Side-chain replacements in a nanobody designed against nitrogen regulatory protein P-II

The target was P-II, a small signalling protein that regulates nitrogen metabolism. Its site was a largely helical surface, with nonpolar side chains bordered by polar ones.

Target sequence: MKKIEAIIKPFKLDEVKQALLAFDVMGLTVTEAKGFGPKNARTEFYRGVGYDLDFIPAVKIEVTLDDGASGAVVEAIRQAATTGGAGDGKIFVSSVEKVVRIRTGETGRDAI

Starting nanobody: QVQLQESGGGLVQAGGSLRLSCAASGRIFNITYNGWFRQAPGTEREFVAAIHWPDGPAYYADSVKGRFTISIDKAKNTVYLQMNSLKPEDTAVYYCAAYVQLVGGGYQKYWGQGTQVTVSS

Folding the sequences together gives this model.
């Protein structure tokens, strides 16, 4: 079982959501986030005063699914979320040892 | 409403090929994705392939990548699954799916009735 976490530009949320629904994803969680990265980091000086760059708004999407579909879902998210520009984000894939449904105590596939 | 009708299933020897078809009719204006899923007896239905309407991109489960190709004939409102190098493990009922964006947000998923594919050793 795999967990996918995608950090994407906020205005791409609807496109990514539609792409995920095509894979019969049971549910997803969206979290508001702010990102900072080396390509966007710079210090500018004006009259001897340095300025830091602000964090960039982002959203995190989390979904859990079967191993066999994870590669296809990653590519679908990437295609739906990309602009070709800086700050397009990242996708993380991790193995899930255990999933437990809070309401029922069901585990594994039955919990998702 | 959208109606989906699969065809092209059958019995084939391992290493052989089949082409599945799924014709869509009814209110098909807002299809966003087409997909193929399969279910073997005693298992859960699993993802096989999906394509963004009308020209892609396409996505595949690891177990079929490189062997199966999903495509669309826009003029016929038909999605295809070309299945090459078939294995006994590919034996299942194959279901077509269409995903329609609703006015005002959300979506509706439609399923076909399925077509049997049997791959003998």
């Amino acid at each position: 079982m795999k967990k996918i976490e995608a950090i994407i530009k906020p205005f791409k949320l609807d496109e990514v959501k539609q792409a995920l629904l095509a894979f019969d994803v049971m549910g997803l969680t969206v979290t508001e986030a702010k990102g900072f990265g080396p390509k966007n980091a710079r210090t500018e000086f004006y009259r001897g005063v340095g300025y830091d760059l602000d964090f960039i708004p982002a959203v995190k999407i989390e979904v859990t699914l079967d191993d066999g579909a994870s590669g296809a879902v990653v590519e679908a998210i990437r295609q739906a979320a990309t602009t070709g520009g800086a700050g397009d984000g990242k996708i993380f894939v991790s193995s899930v040892e255990k999933v437990v449904r809070i309401r029922t105590g069901e585990t594994g596939r039955d919990a998702i | 409403q959208v109606q989906l009708q699969e065809s092209g299933g059958g019995l084939v020897q391992a290493g052989g090929s089949l082409r599945l078809s799924c014709a869509a009719s009814g209110r098909i204006f807002n299809i966003t994705y087409n997909g193929w899923f399969r279910q073997a007896p005693g298992t859960e239905r699993e993802f096989v392939a999906a394509i963004h309407w009308p020209d892609g991109p396409a996505y595949y489960a690891d177990s079929v990548k490189g062997r199966f190709t999903i495509s669309i004939d826009k003029a016929k409102n038909t999605v295809y699954l070309q299945m090459n190098s078939l294995k006994p493990e590919d034996t299942a009922v194959y279901y077509c799916a269409a995903y329609v964006q609703l006015v005002g947000g959300g979506y509706q998923k439609y399923w076909g009735q399925g077509t049997q594919v049997t791959v003998s050793s």

Residues are numbered sequentially along each chain, not by an antibody scheme. All structures and binding effects described here were computed, and none was measured.

One stretch of the site, target Gln18 to Asp24, initially met nanobody Tyr33 in CDR1, framework Phe37, and Tyr99, Gln101, Tyr107 and Lys109 in CDR3. A second, target Gly68 to Gln79, met nanobody Tyr59 in CDR2 and framework Phe47 and Asp62. Each variant was made from and compared with the best design so far, called the parent sequence. Below, residues belong to the nanobody unless assigned to the target.

1. Ala50Met was predicted to diminish binding. Ala50 in CDR2 had no steady contact, whereas methionine reached target Phe11. The nanobody shifted, separating Tyr33 from target Ala19 and Phe37 from target Phe23 and Asp24, so the new contact probably cost more than it supplied.

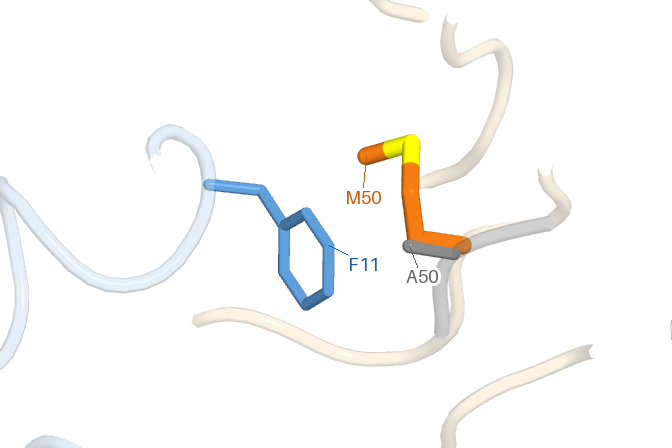
Ala50Met near target Phe11, with the parent laid onto the new pose, the old side chain gray, the new one orange and the target blue. Here and below, any dashes link polar atoms that lie close in one sampled model; some don't hold up in repeat predictions, and the text doesn't count them.

2. Tyr59Trp was predicted to diminish binding greatly. Tyrosine had rested against target Phe23, Ala72, Glu75, Ala76 and Gln79, bridging both stretches. With tryptophan the complex could not be modelled reliably, perhaps because the larger ring did not fit there.

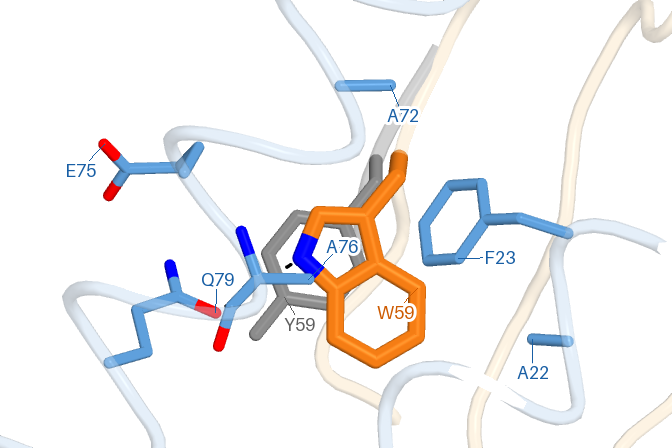
Tyr59Trp with target Phe23, Ala72, Glu75, Ala76 and Gln79.

3. Tyr33Trp + Pro57Glu sharply diminished predicted binding. Tyr33 had covered target Ala19 and Ala22, while Pro57 in CDR2 only grazed target Gln79. No dependable arrangement emerged, and the two effects could not be separated.

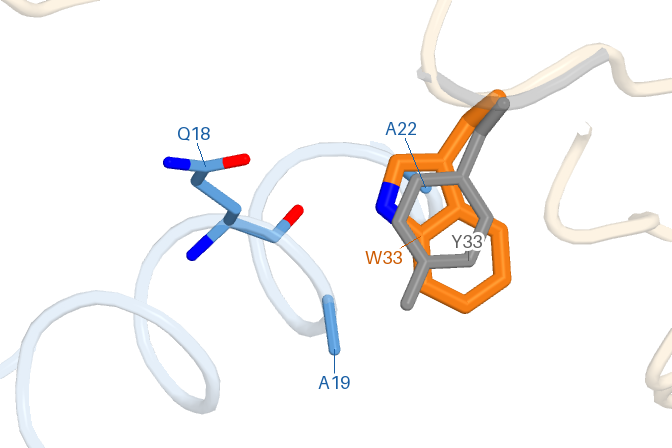
Tyr33Trp on the parent's pose, with target Gln18, Ala19 and Ala22.

4. Tyr99Met was predicted to boost binding, and this variant became the parent sequence. Methionine gave up tyrosine's hydrogen bond to the backbone of target Ala22, but still lay against target Leu21 and Ala22 and added Gln18. Thr32 in CDR1 gained packing and a hydrogen bond with target Gln18, and Ala50 met target Phe23. A flexible side chain may have let its neighbours settle closer.

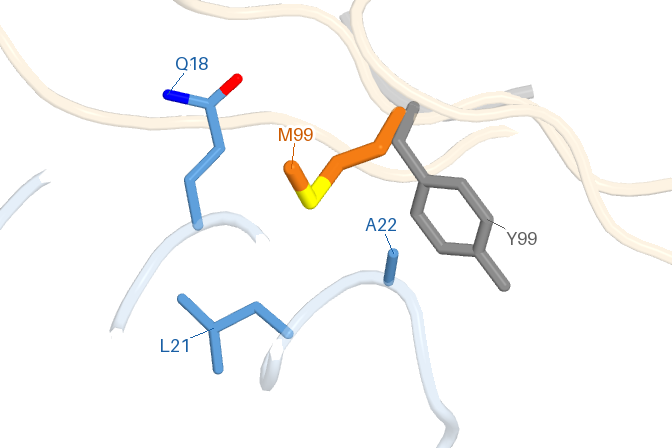
Tyr99Met with target Gln18, Leu21 and Ala22.

5. For Thr32Leu + Tyr33His, the prediction was greatly diminished binding. In the new parent, Thr32 bonded to target Gln18 and Tyr33 covered target Gln18, Ala19 and Ala22. Changing both left the nanobody without a credible placement.

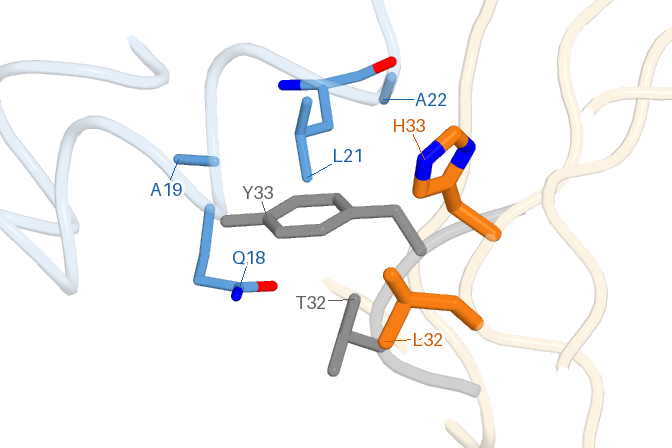
Thr32Leu + Tyr33His with target Gln18, Ala19, Leu21 and Ala22.

6. Tyr33His alone was predicted to diminish binding severely, and again gave no reliable complex. The smaller, more polar ring probably could not reproduce tyrosine's fit over target Gln18, Ala19 and Ala22.

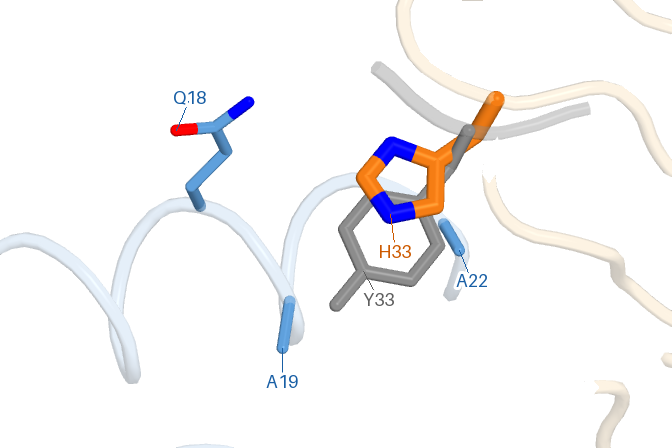
Tyr33His with target Gln18, Ala19 and Ala22.

7. Thr32Leu + Lys109Arg left predicted binding essentially unchanged and was not retained. Leucine lost the hydrogen bond to target Gln18. Lys109 had formed a salt bridge with target Asp24 and bonded to the backbone of target Ala22, whereas arginine bonded to the target backbone at Leu21 and Phe23. Phe37 and Ala50 parted from target Phe23, and Met99 from target Ala22.

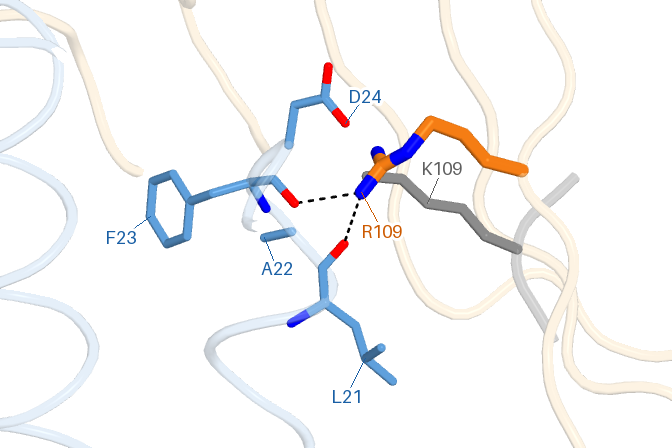
Lys109Arg with target Leu21, Ala22, Phe23 and Asp24.

8. Tyr33His + Pro57Ile was predicted to diminish binding greatly. Pro57 had leaned on target Gln79, but the variant's contacts were too uncertain to interpret. Tyr33His had been enough for such a loss, so little could be learned about isoleucine.

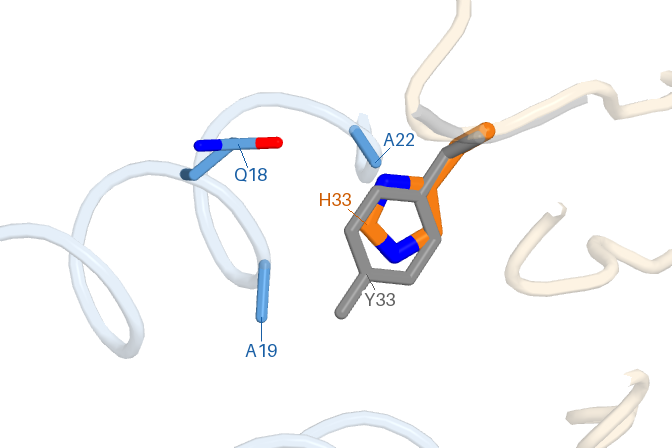
Tyr33His on the parent's pose, with target Gln18, Ala19 and Ala22.

9. Thr32His strongly diminished computed binding. Histidine merely brushed target Gln18, without threonine's hydrogen bond, and Ala50, Met99 and framework Trp111 lost contact with target Phe23, Ala22 and Asp24, respectively. The ring may have been too bulky for this position.

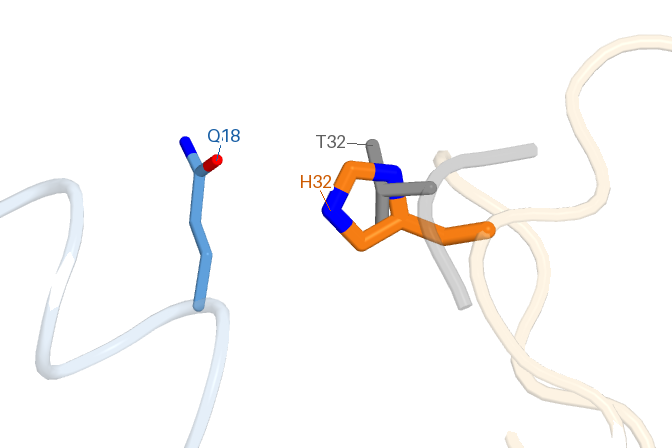
Thr32His with target Gln18.

10. With Tyr33Leu + Pro57Ala, binding was predicted to diminish steeply. The rings that had met target Gln18, Ala19, Ala22 and Gln79 were gone, and no trustworthy structure showed which loss mattered more.

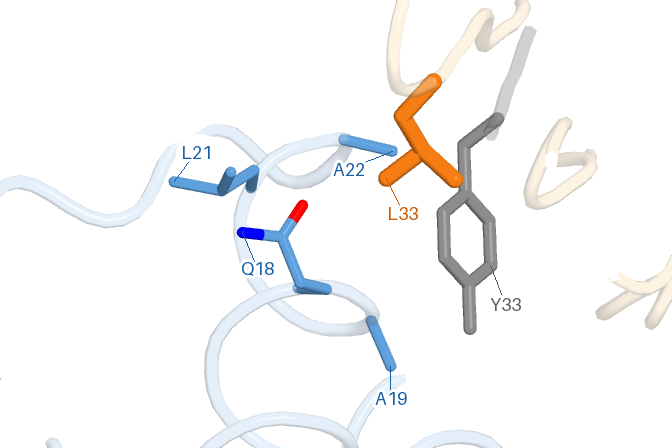
Tyr33Leu with target Gln18, Ala19, Leu21 and Ala22.

11. Tyr33Leu + Lys109Asp was predicted to diminish binding greatly, with no convincing complex. Aspartate put a negative charge where lysine had paired with target Asp24. Repulsion was plausible, but losing Tyr33 could also have explained the result.

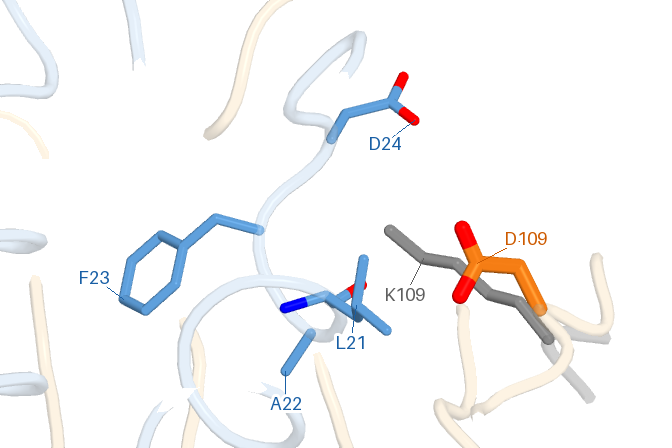
Lys109Asp on the parent's pose, with target Leu21 to Asp24.

12. Thr32Leu alone diminished predicted binding. Leucine could not hydrogen-bond to target Gln18 and scarcely reached it, while Ala50 left target Phe23 and Met99 left target Ala22. By comparison, arginine at position 109 appeared to have offset this cost in variant 7.

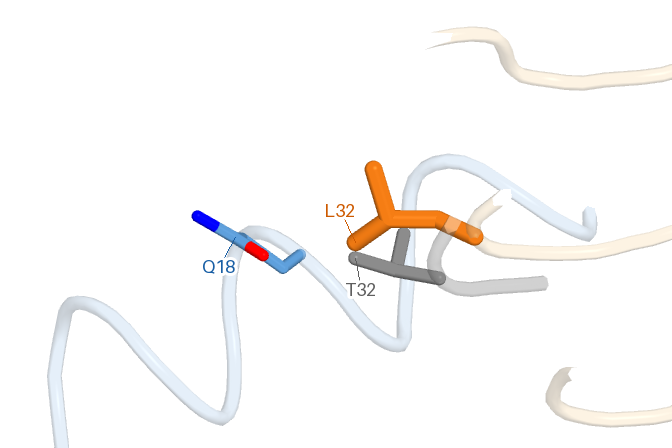
Thr32Leu with target Gln18.

13. Tyr59Ser + Tyr107Asn was expected to diminish binding severely. Tyr59 had spanned target Phe23 and the neighbouring helix, and Tyr107 had touched target Leu21. Small polar side chains probably left these surfaces uncovered, although the variant could not be placed reliably and neither replacement was tested alone.

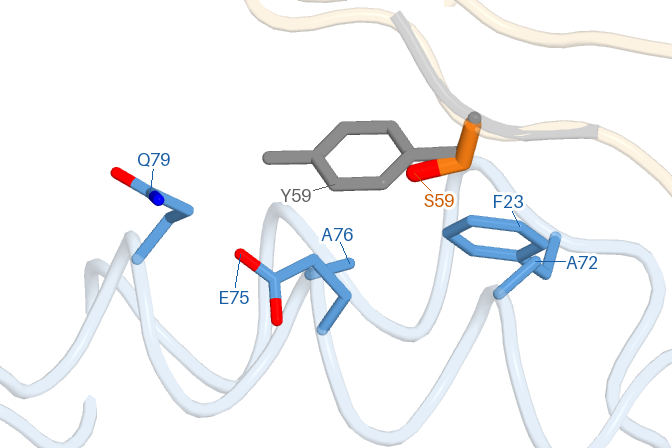
Tyr59Ser on the parent's pose, with target Phe23, Ala72, Glu75, Ala76 and Gln79.

14. Pro57Thr + Met99Phe greatly diminished modelled binding and yielded no dependable arrangement. Pro57 had met target Gln79, and Met99 target Gln18, Leu21 and Ala22. Restoring a rigid ring at position 99 may have disturbed that fit, though threonine could have contributed.

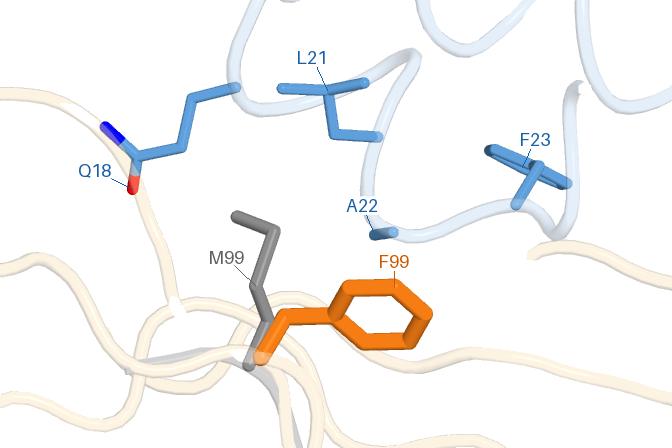
Met99Phe on the parent's pose, with target Gln18, Leu21, Ala22 and Phe23.

15. Tyr33Phe was predicted to diminish binding greatly. Phenylalanine still covered target Gln18, Ala19 and Ala22, and Tyr59 gained a hydrogen bond to target Gln79, but Thr32 lost target Gln18 and Ala50 lost target Phe23. The hydroxyl therefore seemed important, for reasons the ring's own contacts did not reveal.

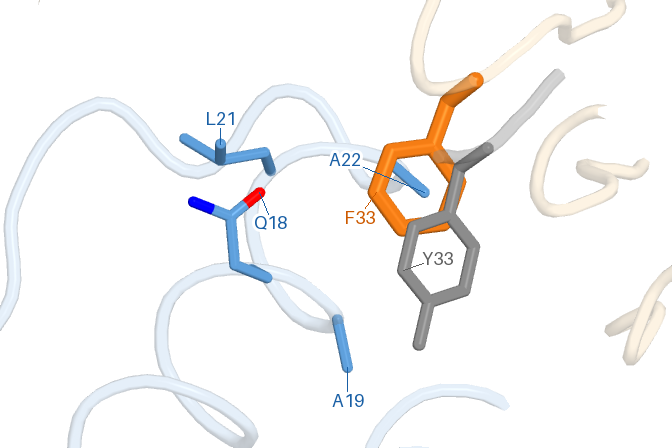
Tyr33Phe with target Gln18, Ala19, Leu21 and Ala22.

16. For Gln101His + Lys109Phe, predicted binding diminished sharply, and the nanobody's position became uncertain. Gln101 had only skimmed target Gln18, so removing the lysine's bonds to target Asp24 and Ala22 was the likelier, though unproven, cause.

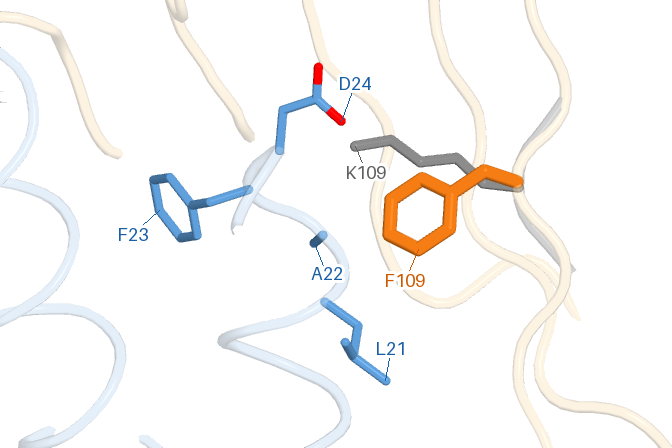
Lys109Phe on the parent's pose, with target Leu21 to Asp24.

17. Pro57Leu + Met99Asn was predicted to boost binding, and both replacements were kept. Leucine maintained proline's contact with target Gln79. Asparagine exchanged methionine's packing for a hydrogen bond to the backbone of target Leu21, while Thr32 lost its contacts with target Gln18. A short amide may have suited this exposed backbone, but the gain could not be assigned to either replacement alone.

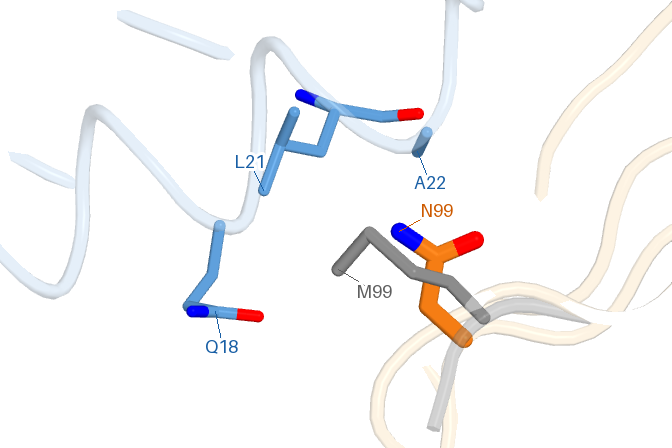
Met99Asn with target Gln18, Leu21 and Ala22.

Variant 17 was the best design overall, differing from the start by Pro57Leu + Tyr99Asn. It was predicted to bind far better than the starting nanobody, and its interface was modelled with moderate confidence.

Final nanobody: QVQLQESGGGLVQAGGSLRLSCAASGRIFNITYNGWFRQAPGTEREFVAAIHWPDGLAYYADSVKGRFTISIDKAKNTVYLQMNSLKPEDTAVYYCAANVQLVGGGYQKYWGQGTQVTVSS

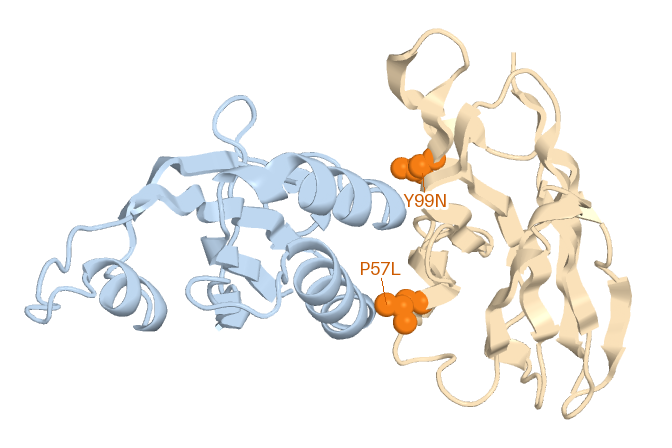
The final complex, with the target pale blue, the nanobody pale orange and the side chains of Pro57Leu + Tyr99Asn as orange spheres.

Overall, the predictions favored two tyrosines: Tyr33 over target Gln18, Ala19 and Ala22, and Tyr59 between target Phe23 and the adjacent helix. Phe37 and Phe47 also flanked target Phe23, but were never varied. A positive side chain at position 109 appeared to suit the region around target Asp24, which formed salt bridges with both Lys109 and framework Arg45 in the final model. Position 99 fared best without an aromatic ring, as methionine or, better still, as asparagine combined with Leu57.

The predictions disfavored every tested replacement of Tyr33, even phenylalanine, as well as tryptophan at position 59 and methionine in place of the small Ala50. Threonine was preferred to bulkier residues at position 32, although its hydrogen bond was absent from the final design. Variants lacking the positive charge at position 109 also fared poorly, though each carried a second replacement.